The target is a polyprotein from Oomycota, possibly just one domain of it.

Target sequence: MSPTTPDAGDILREDNYFVWEFNARVRLAKKRLIEHLDAMKAPEEGDASASTWKVNDMNAFAIVSTMISTNLQSMVRTAKTTAEAWDILKTFFLRQSMHNRVQL

Starting minibinder sequence: SEEARRYALLMMKRLGDTSSAAIRLANQTDDLDDLQIIADVLAGLLAEITRDFLRAADQLPPEERRRRVRGFRRNLKAFKAKVRRVKARKAAAQ

Here is the predicted structure of the unmutated complex.
């Protein structure tokens, strides 16, 4: 990331979801946290890896949260996992784009 | 149907924006590990988009489909060229 020029996808806004989702995936991948976007990757409760997963999920959630504009933060407030937050955003922005004329 | 056409247009936009974001991030680094991470993320997201897209692709007007595919291919070619340039520089420095 350029330290003096913010990238178009650094902060989620109403009009940049696809660019933002790519940037967020790259940032999580650099931290080895991209698997937290997939709910099916979470270990079962009681598995030996569950507590480590939870700590890493808090880190992944923090990263995603720092990339969301202030006026959109409330959308993910009820999410308990990164995968849940991710699905809320994806569902909202895909449906919003289907309703509105897509600015192409 | 109209809904299927809108979904296809949306997925074509996602494909274009994804490839555009990939080359933009790739141009911000000369680190081969970073470039490999970007490539892996791109491949995974393209696989996801392709699964969603195949059902609706035939609903697009052909000229609209060609335009967006051309943009995607241009960006992917640029990304591959960036990777080749970085590899060549690293080899020449040794």
């Amino acid at each position: 990331m350029s330290p003096t020029t913010p990238d178009a996808g650094d902060i989620l806004r109403e009009d940049n979801y696809f660019v933002w989702e790519f940037n967020a995936r790259v940032r999580l991948a650099k931290k080895r946290l991209i698997e937290h976007l997939d709910a099916m990757k979470a270990p079962e409760e009681g598995d030996a890896s569950a507590s480590t997963w939870k700590v890493n999920d808090m880190n992944a959630f923090a990263i995603v949260s720092t990339m969301i504009s202030t006026n959109l933060q409330s959308m993910v407030r009820t999410a308990k996992t990164t995968a849940e937050a991710w699905d809320i955003l994806k569902t909202f922005f895909l449906r919003q784009s289907m309703h509105n004329r897509v600015q192409l | 149907s109209e809904e299927a056409r809108r979904y296809a247009l949306l997925m074509m936009k996602r494909l274009g924006d994804t490839s555009s974001a990939a080359i933009r991030l790739a141009n911000q680094t000369d680190d081969l590990d970073d470039l490999q991470i970007i490539a892996d993320v791109l491949a995974g997201l393209l696989a996801e988009i392709t699964r969603d897209f195949l059902r609706a692709a035939d609903q697009l007007p052909p000229e609209e489909r060609r335009r967006r595919v051309r943009g995607f291919r241009r960006n992917l070619k640029a990304f591959k060229a960036k990777v080749r340039r970085v590899k060549a520089r690293k080899a020449a420095a040794q």

All the structures and binding changes described here are computational predictions, not experimental observations.

## R6L + L10V

What do R6L + L10V do to the binder's first helix? Predicted binding stays about the same, so the starting design remains the parent sequence. Leucine 6 gives up the arginine's hydrogen bond to the backbone of target M98, but still rests against that residue and also reaches R101 and V102. Valine 10 touches target F18, S97 and M98, as leucine did. Nonpolar contact may be enough here.

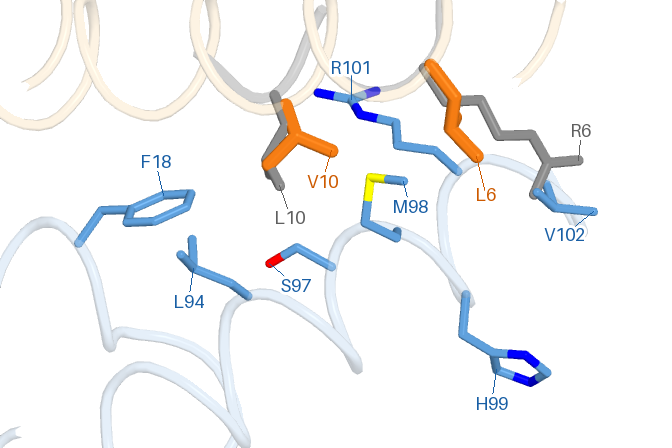
R6L and L10V near target F18, S97 and M98, with old side chains in gray, new ones in orange and target residues in blue. Here and below, any dashes link polar atoms that lie close in one sampled model; the text counts only contacts that most of the models share.

## L10W + A22I

How does the binder take the larger side chains of L10W + A22I? Computed binding goes down. Tryptophan 10 keeps target F18 and S97, hydrogen-bonds to the latter and reaches L94, but loses M98. Isoleucine 22 meets target F22 just as alanine did. Either the lost methionine contact or crowding at position 22 could be responsible, and neither mutation is kept.

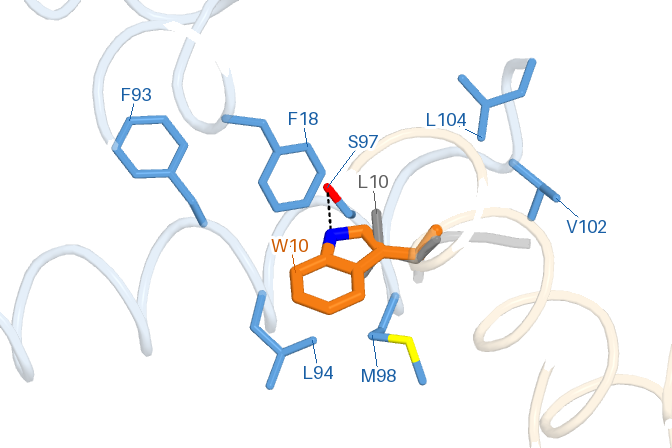
L10W with target F18, L94, S97 and M98.

## L10V + I38E

What happens with L10V + I38E? There is no real change in predicted binding, and the parent sequence stays. Valine again preserves position 10's contacts. On the second helix, isoleucine 38 lay against target F22 and V26, while glutamate touches only V26. Binder L45 picks up contact with F22, which may help offset the loss.

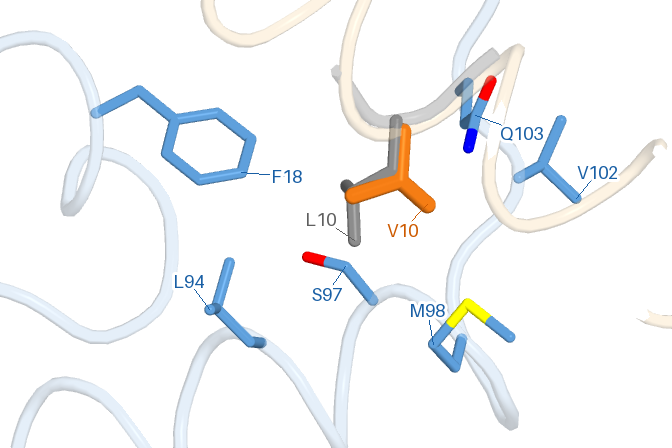
L10V beside target F18, S97 and M98.

## D17S + R68E

Does it matter if D17S + R68E remove one charge and reverse another? Computed binding holds steady, and the pair is set aside. Aspartate 17 touched target F18 and V19, and the shorter serine keeps only F18. On the third helix, arginine 68 merely grazed target L104, and glutamate has no lasting contact. Neither original charge formed a salt bridge with the target, which may explain the tolerance.

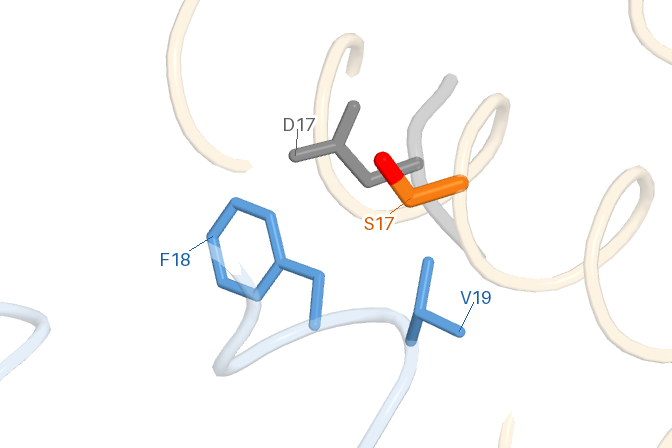
D17S next to target F18 and V19.

## L25N + R68K

Where do L25N + R68K leave the design? Predicted binding is much as before, so the parent sequence is unchanged. Binder L25 sat against target F22, N23 and V26. Asparagine trades that packing for a hydrogen bond to N23, plausibly an even exchange, although binder Q28 also loses its hydrogen bond to target D7. Lysine 68 makes no stable contact.

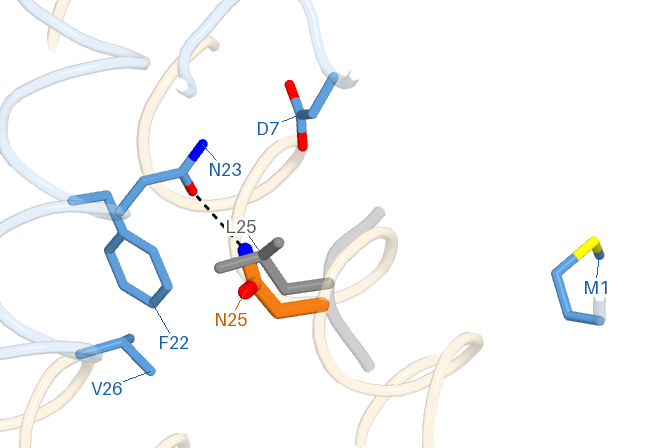
L25N among target D7, F22, N23 and V26.

## R14V + A21E

What comes of R14V + A21E? This candidate is expected to bind about as well as the parent sequence, and does not replace it. Valine 14 stays on target F18 but drops the arginine's salt bridge to target E21. It also removes a positive charge from the neighborhood of target R25 and K90, so attraction and repulsion may disappear together. The binder's new glutamate 21 retains alanine's contacts with target V19 and F22 and adds a hydrogen bond to N23.

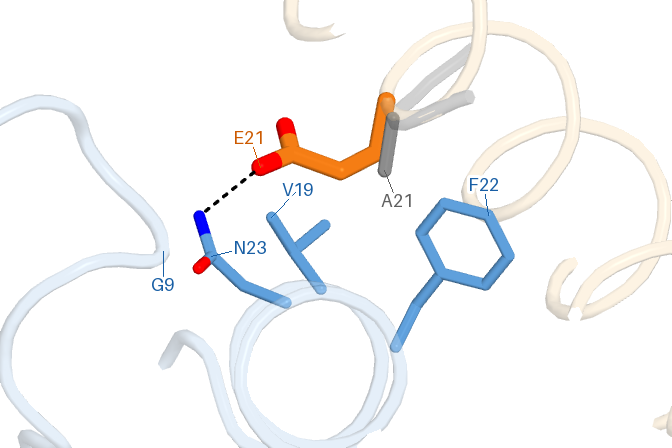
A21E with target V19, F22 and N23.

## L25Y + R68Y

How do the tyrosines of L25Y + R68Y fare? Predicted binding is weaker, and both are dropped. Tyrosine 25 touches target F22 and N23 but misses V26, and nearby binder residues R24 and Q28 lose their salt bridge and hydrogen bond to target D7. Tyrosine 68 has no regular partner on the target. Since asparagine was tolerated at 25, the ring's bulk is a likelier problem than the absence of leucine.

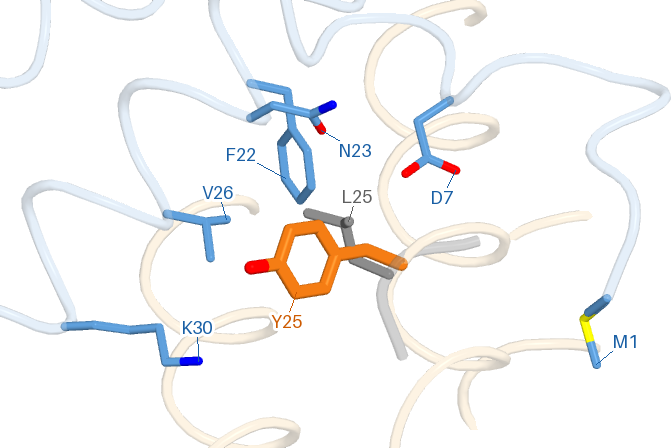
L25Y near target D7, F22, N23 and V26.

## G44P + N75D

What is the effect of G44P + N75D, in the second and third helices? Computed binding goes up, and this candidate becomes the parent sequence. Neither position has a steady contact with the target, before or after. Next to the proline, binder L45 moves from target E21 to F22, while binder E48 loses its salt bridge to R25 and K13 leaves L104. Proline restricts the backbone and can bend a helix, so it may reseat this stretch, but the contacts do not clearly explain the gain or assign it to either mutation.

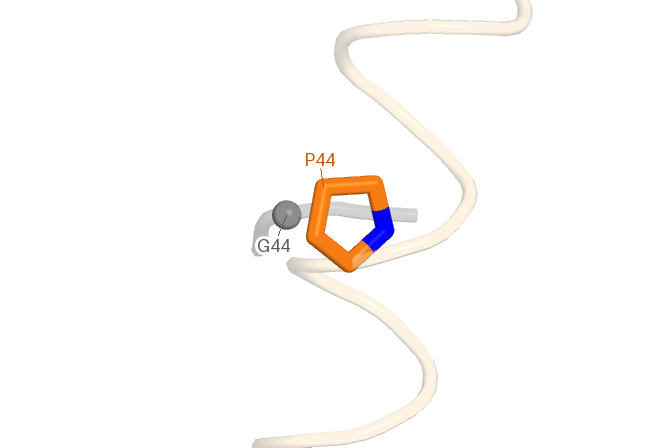
G44P, with no target residue close enough to be drawn.

## L9V + R24K

Do the conservative mutations L9V + R24K make a difference? Predicted binding hardly moves, and they are not carried forward. Valine 9 keeps leucine's contact with target V102 and adds L104. Lysine 24 only brushes target A8, where arginine formed a salt bridge with D7, and binder Q28 lets go of D7 too. That target loop looks like an optional attachment.

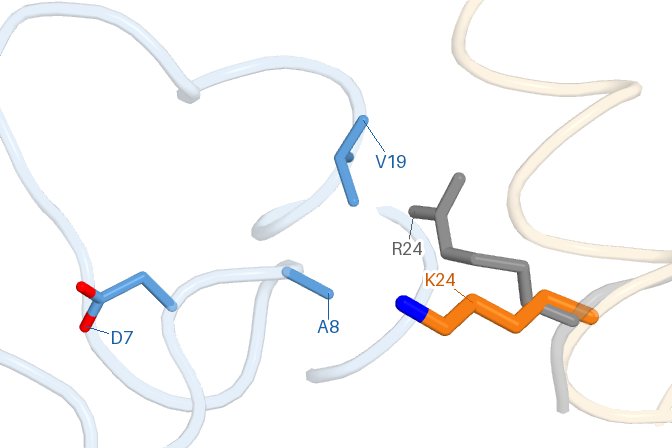
R24K near target D7, A8 and V19.

## R6M + R14N

What if R6M + R14N replace two arginines on the first helix? Predicted binding is much weaker, and the parent sequence stands. The binder shifts on the target. Methionine 6 has none of the arginine's hold on target M98, and asparagine 14 touches F18 without the salt bridge to E21. Binder Y7 also leaves M98, and L10 loses F18 and S97. Each arginine was replaced earlier without a predicted cost, so these particular substitutes, or the double loss, probably unseat the helix.

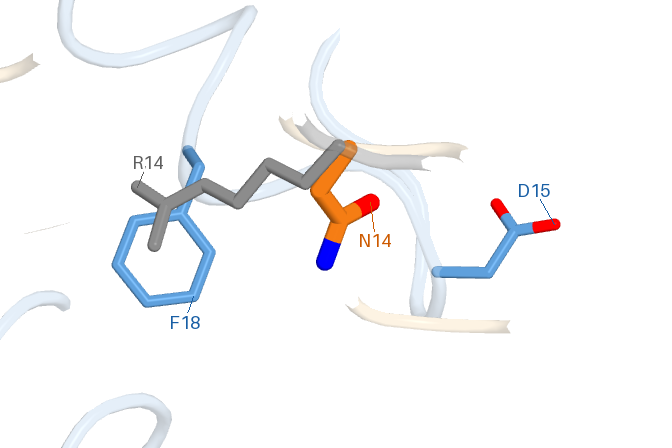
R14N near target D15 and F18, with the old binder laid onto the new pose.

## E3L + L42M

How does the interface respond to E3L + L42M? Computed binding is essentially level, so neither mutation is adopted. Leucine 3 settles against target M98, which glutamate only skimmed. Methionine 42, another flexible nonpolar side chain, takes over leucine's contact with target F22. Binder R6, Y7 and L10 already surround M98, so further cover may have little to add.

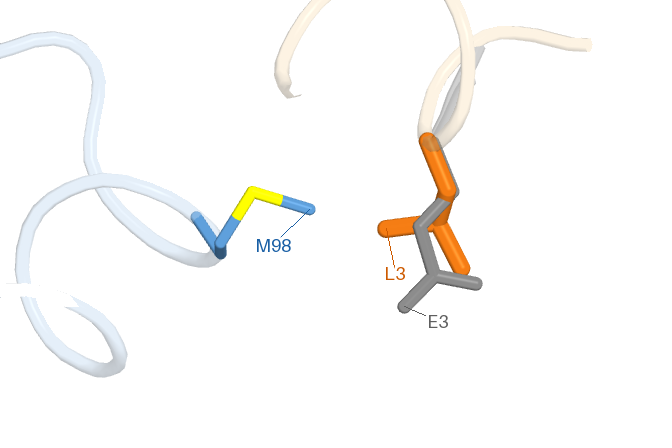
L3, from E3L, beside target M98.

## Y7E + R85K

What follows from Y7E + R85K? The candidate is expected to be neither a stronger nor a weaker binder, and is left behind. Glutamate 7 leans on target M98 as tyrosine did, presumably using the nonpolar part of its side chain, so an aromatic ring seems unnecessary. Position 85, on the third helix, stays off the target with either residue.

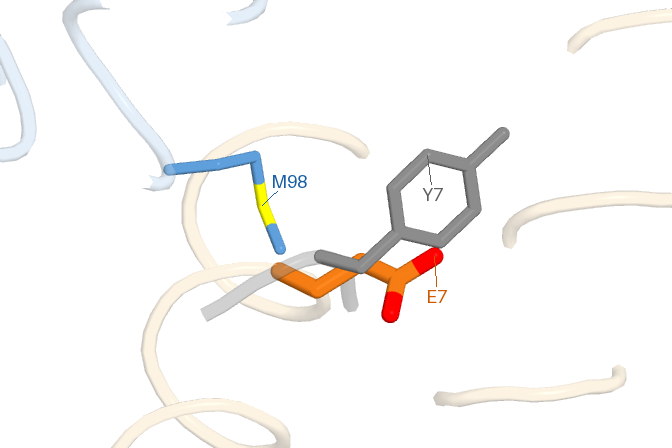
Y7E next to target M98.

## T18L + L25N

How do T18L + L25N work together? Predicted binding is about equal to that of the parent sequence, which is retained. Leucine 18 touches target F22, as threonine did. Asparagine 25 again hydrogen-bonds to target N23 and loses V26, this time keeping F22. Binder R24 and Q28 lose their polar links to target D7, further suggesting that these are dispensable.

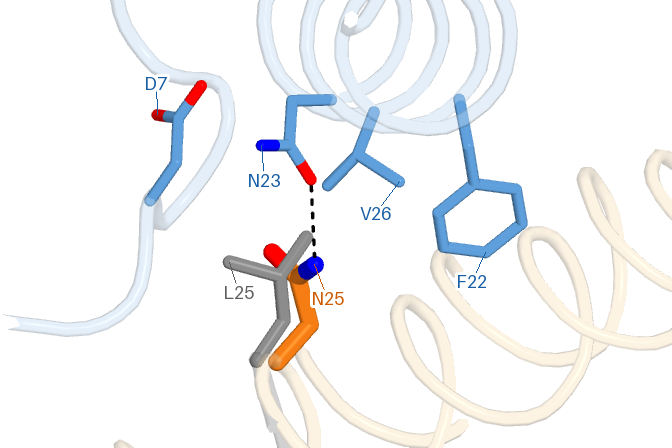
L25N with target D7, F22, N23 and V26.

## D52E + D58N

What do D52E + D58N change, farther along the second helix? Predicted binding is stronger, and both join G44P + N75D in the parent sequence. Neither position contacts the target consistently in either form. The new interaction lies elsewhere, a salt bridge from binder D34 to target K30. Glutamate generally suits a helix better than aspartate, and D58N removes a negative charge, so an indirect effect is plausible. The two contributions cannot be separated.

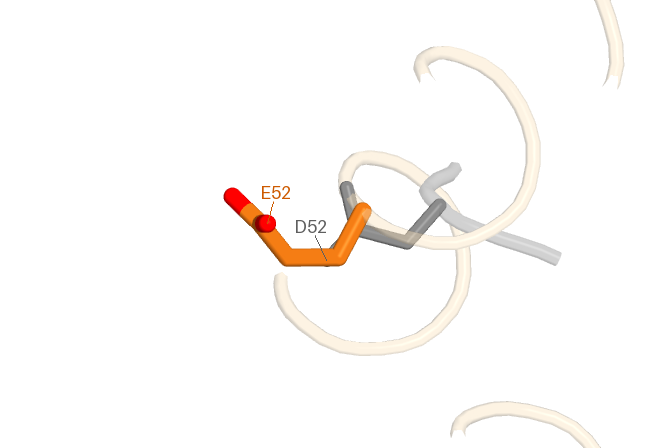
D52E, which has no target residue near enough to be drawn.

## L10Q + D34E

What results from L10Q + D34E? Computed binding goes down, and the mutations are discarded. Glutamine 10 keeps target F18 but loses S97 and M98, the binder changes position, and its R6 and Y7 no longer pack against M98. Glutamate 34 still touches target K30 but lacks the aspartate's salt bridge. A polar amide probably fits poorly between phenylalanine and methionine, though the lost bridge may also count.

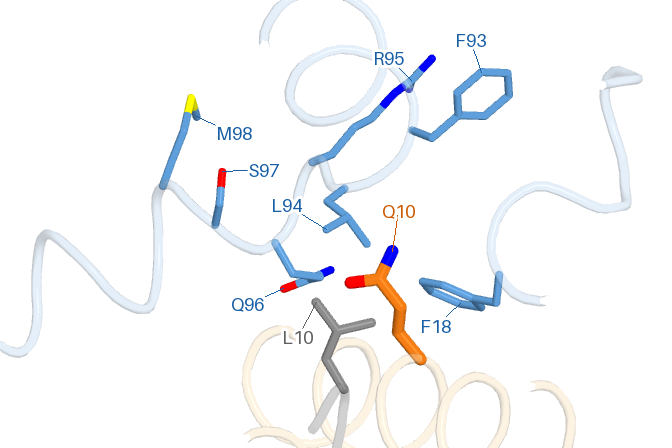
L10Q among target F18, L94, S97 and M98.

## M11L + A22L

How do the leucines of M11L + A22L affect things? This candidate is expected to be a weaker binder, so the parent sequence carries on. Methionine 11 had only a glancing contact with target F18, and leucine has no steady one. Leucine 22 touches target F22 without gaining any new partner. Binder R24 finds a salt bridge to target D10, but R6 loses its packing on M98 and Q28 its bond to D7. Both candidates that enlarge binder A22 have lost ground, hinting at tight space, though each carries a second mutation.

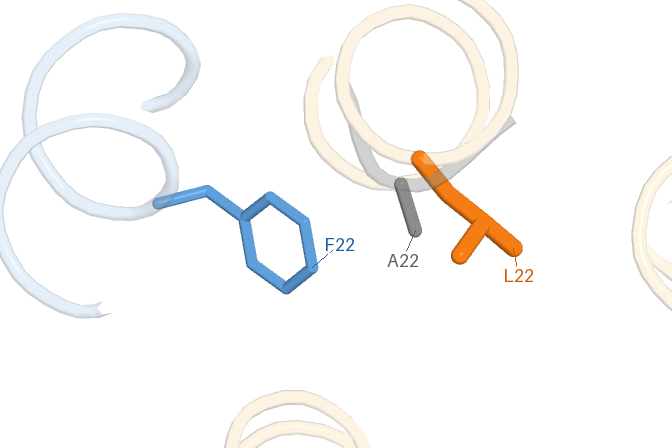
A22L against target F22.

## Y7L + I37Y

What happens when Y7L + I37Y remove one tyrosine and add another? Computed binding shows no clear change, and the pair is not kept. Leucine 7 maintains the contact with target M98. Tyrosine 37 lies against target A29 and K30 like the isoleucine before it, while binder L45 slips off R25. Both mutated sites seem to accept quite different shapes.

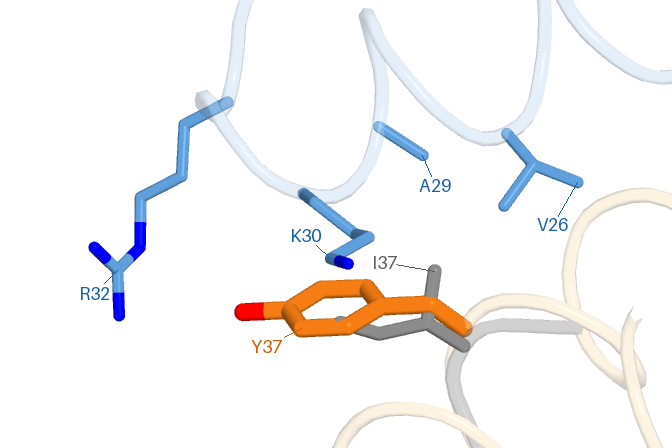
I37Y near target V26, A29 and K30.

## Q28D + E48D

What about the aspartates of Q28D + E48D? Predicted binding remains similar, leaving the parent sequence in place. Aspartate 28 loses the glutamine's hydrogen bond to target D7, and aspartate 48 loses the glutamate's salt bridge to target K90. Polar links at the rim of an interface compete with water, which may be why these seem to be worth little.

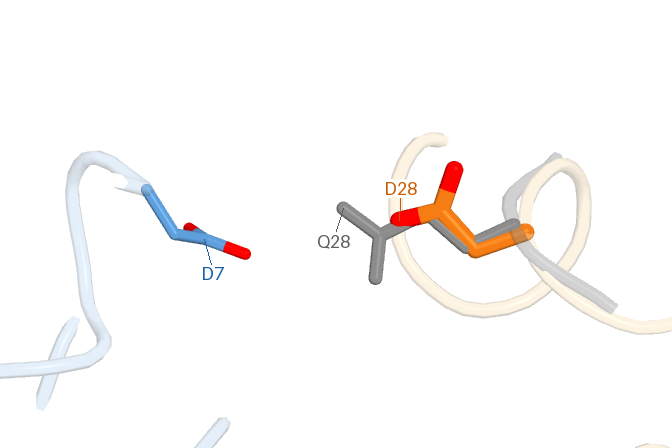
Q28D near target D7.

## L10F + V41D

How do L10F + V41D play out? Computed binding goes down sharply, and neither is retained. Like tryptophan, phenylalanine 10 touches target F18, L94 and S97 but not M98, and binder R6 loses its packing there too. Valine 41 nestled against target F22, R25 and V26, whereas aspartate keeps only F22. Binder D34 also stops packing against K30. A charge in this largely nonpolar patch is likely costly, but the ring at 10 may share the blame.

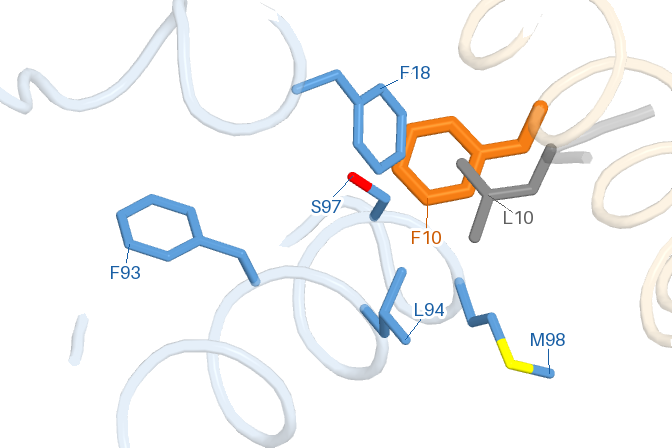
L10F with target F18, L94, S97 and M98.

## What this target wants

The best design carries G44P + D52E + D58N + N75D. Its predicted binding is much stronger than the starting design's, and its interface is modelled with confidence.

Final sequence: SEEARRYALLMMKRLGDTSSAAIRLANQTDDLDDLQIIADVLAPLLAEITREFLRAANQLPPEERRRRVRGFRRDLKAFKAKVRRVKARKAAAQ

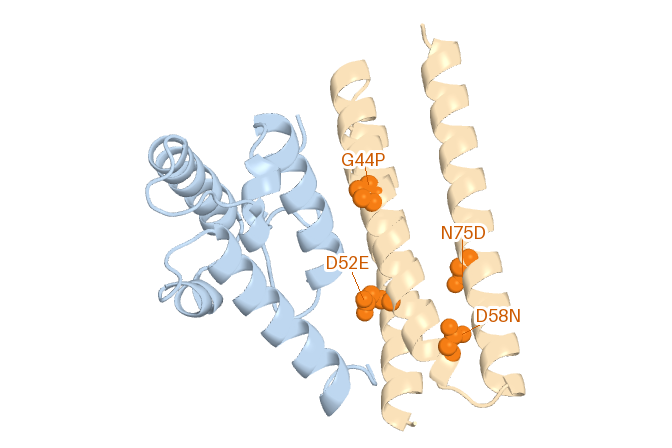
The whole final complex, with the target in pale blue, the binder in pale orange and side chains that differ from the start as orange spheres.

The predictions favor a largely nonpolar face spread over two helices. Binder T18, A21, A22, L25, I38, V41, L42 and L45 surround target F22, with L25, I38 and V41 also covering V26. Alanine at 22 and valine at 41 look safest. There is more freedom for leucine at 18, glutamate at 21 or 38, methionine at 42 and asparagine at 25.

At the other anchor, binder L10 spans target F18, S97 and M98, supported on M98 by R6 and Y7. The predictions favor a modest aliphatic side chain at 10, either leucine or valine. Position 6 accepts arginine or leucine, and position 7 tyrosine, leucine or glutamate.

The salt bridges to target D7, E21 and K90 can each be lost with little predicted cost. The one between binder D34 and target K30 accompanies stronger predicted binding, though its own contribution is unknown.

The changes to avoid, all judged from paired mutations, are aromatic residues or glutamine at binder position 10, larger residues at 22, tyrosine at 25, aspartate at 41, and R6M together with R14N. Most candidates with weaker predicted binding loosen the hold on target M98. Both predicted gains come from positions with no steady target contact, so the predictions favor preserving the two anchors while exploring the helices that hold them in place.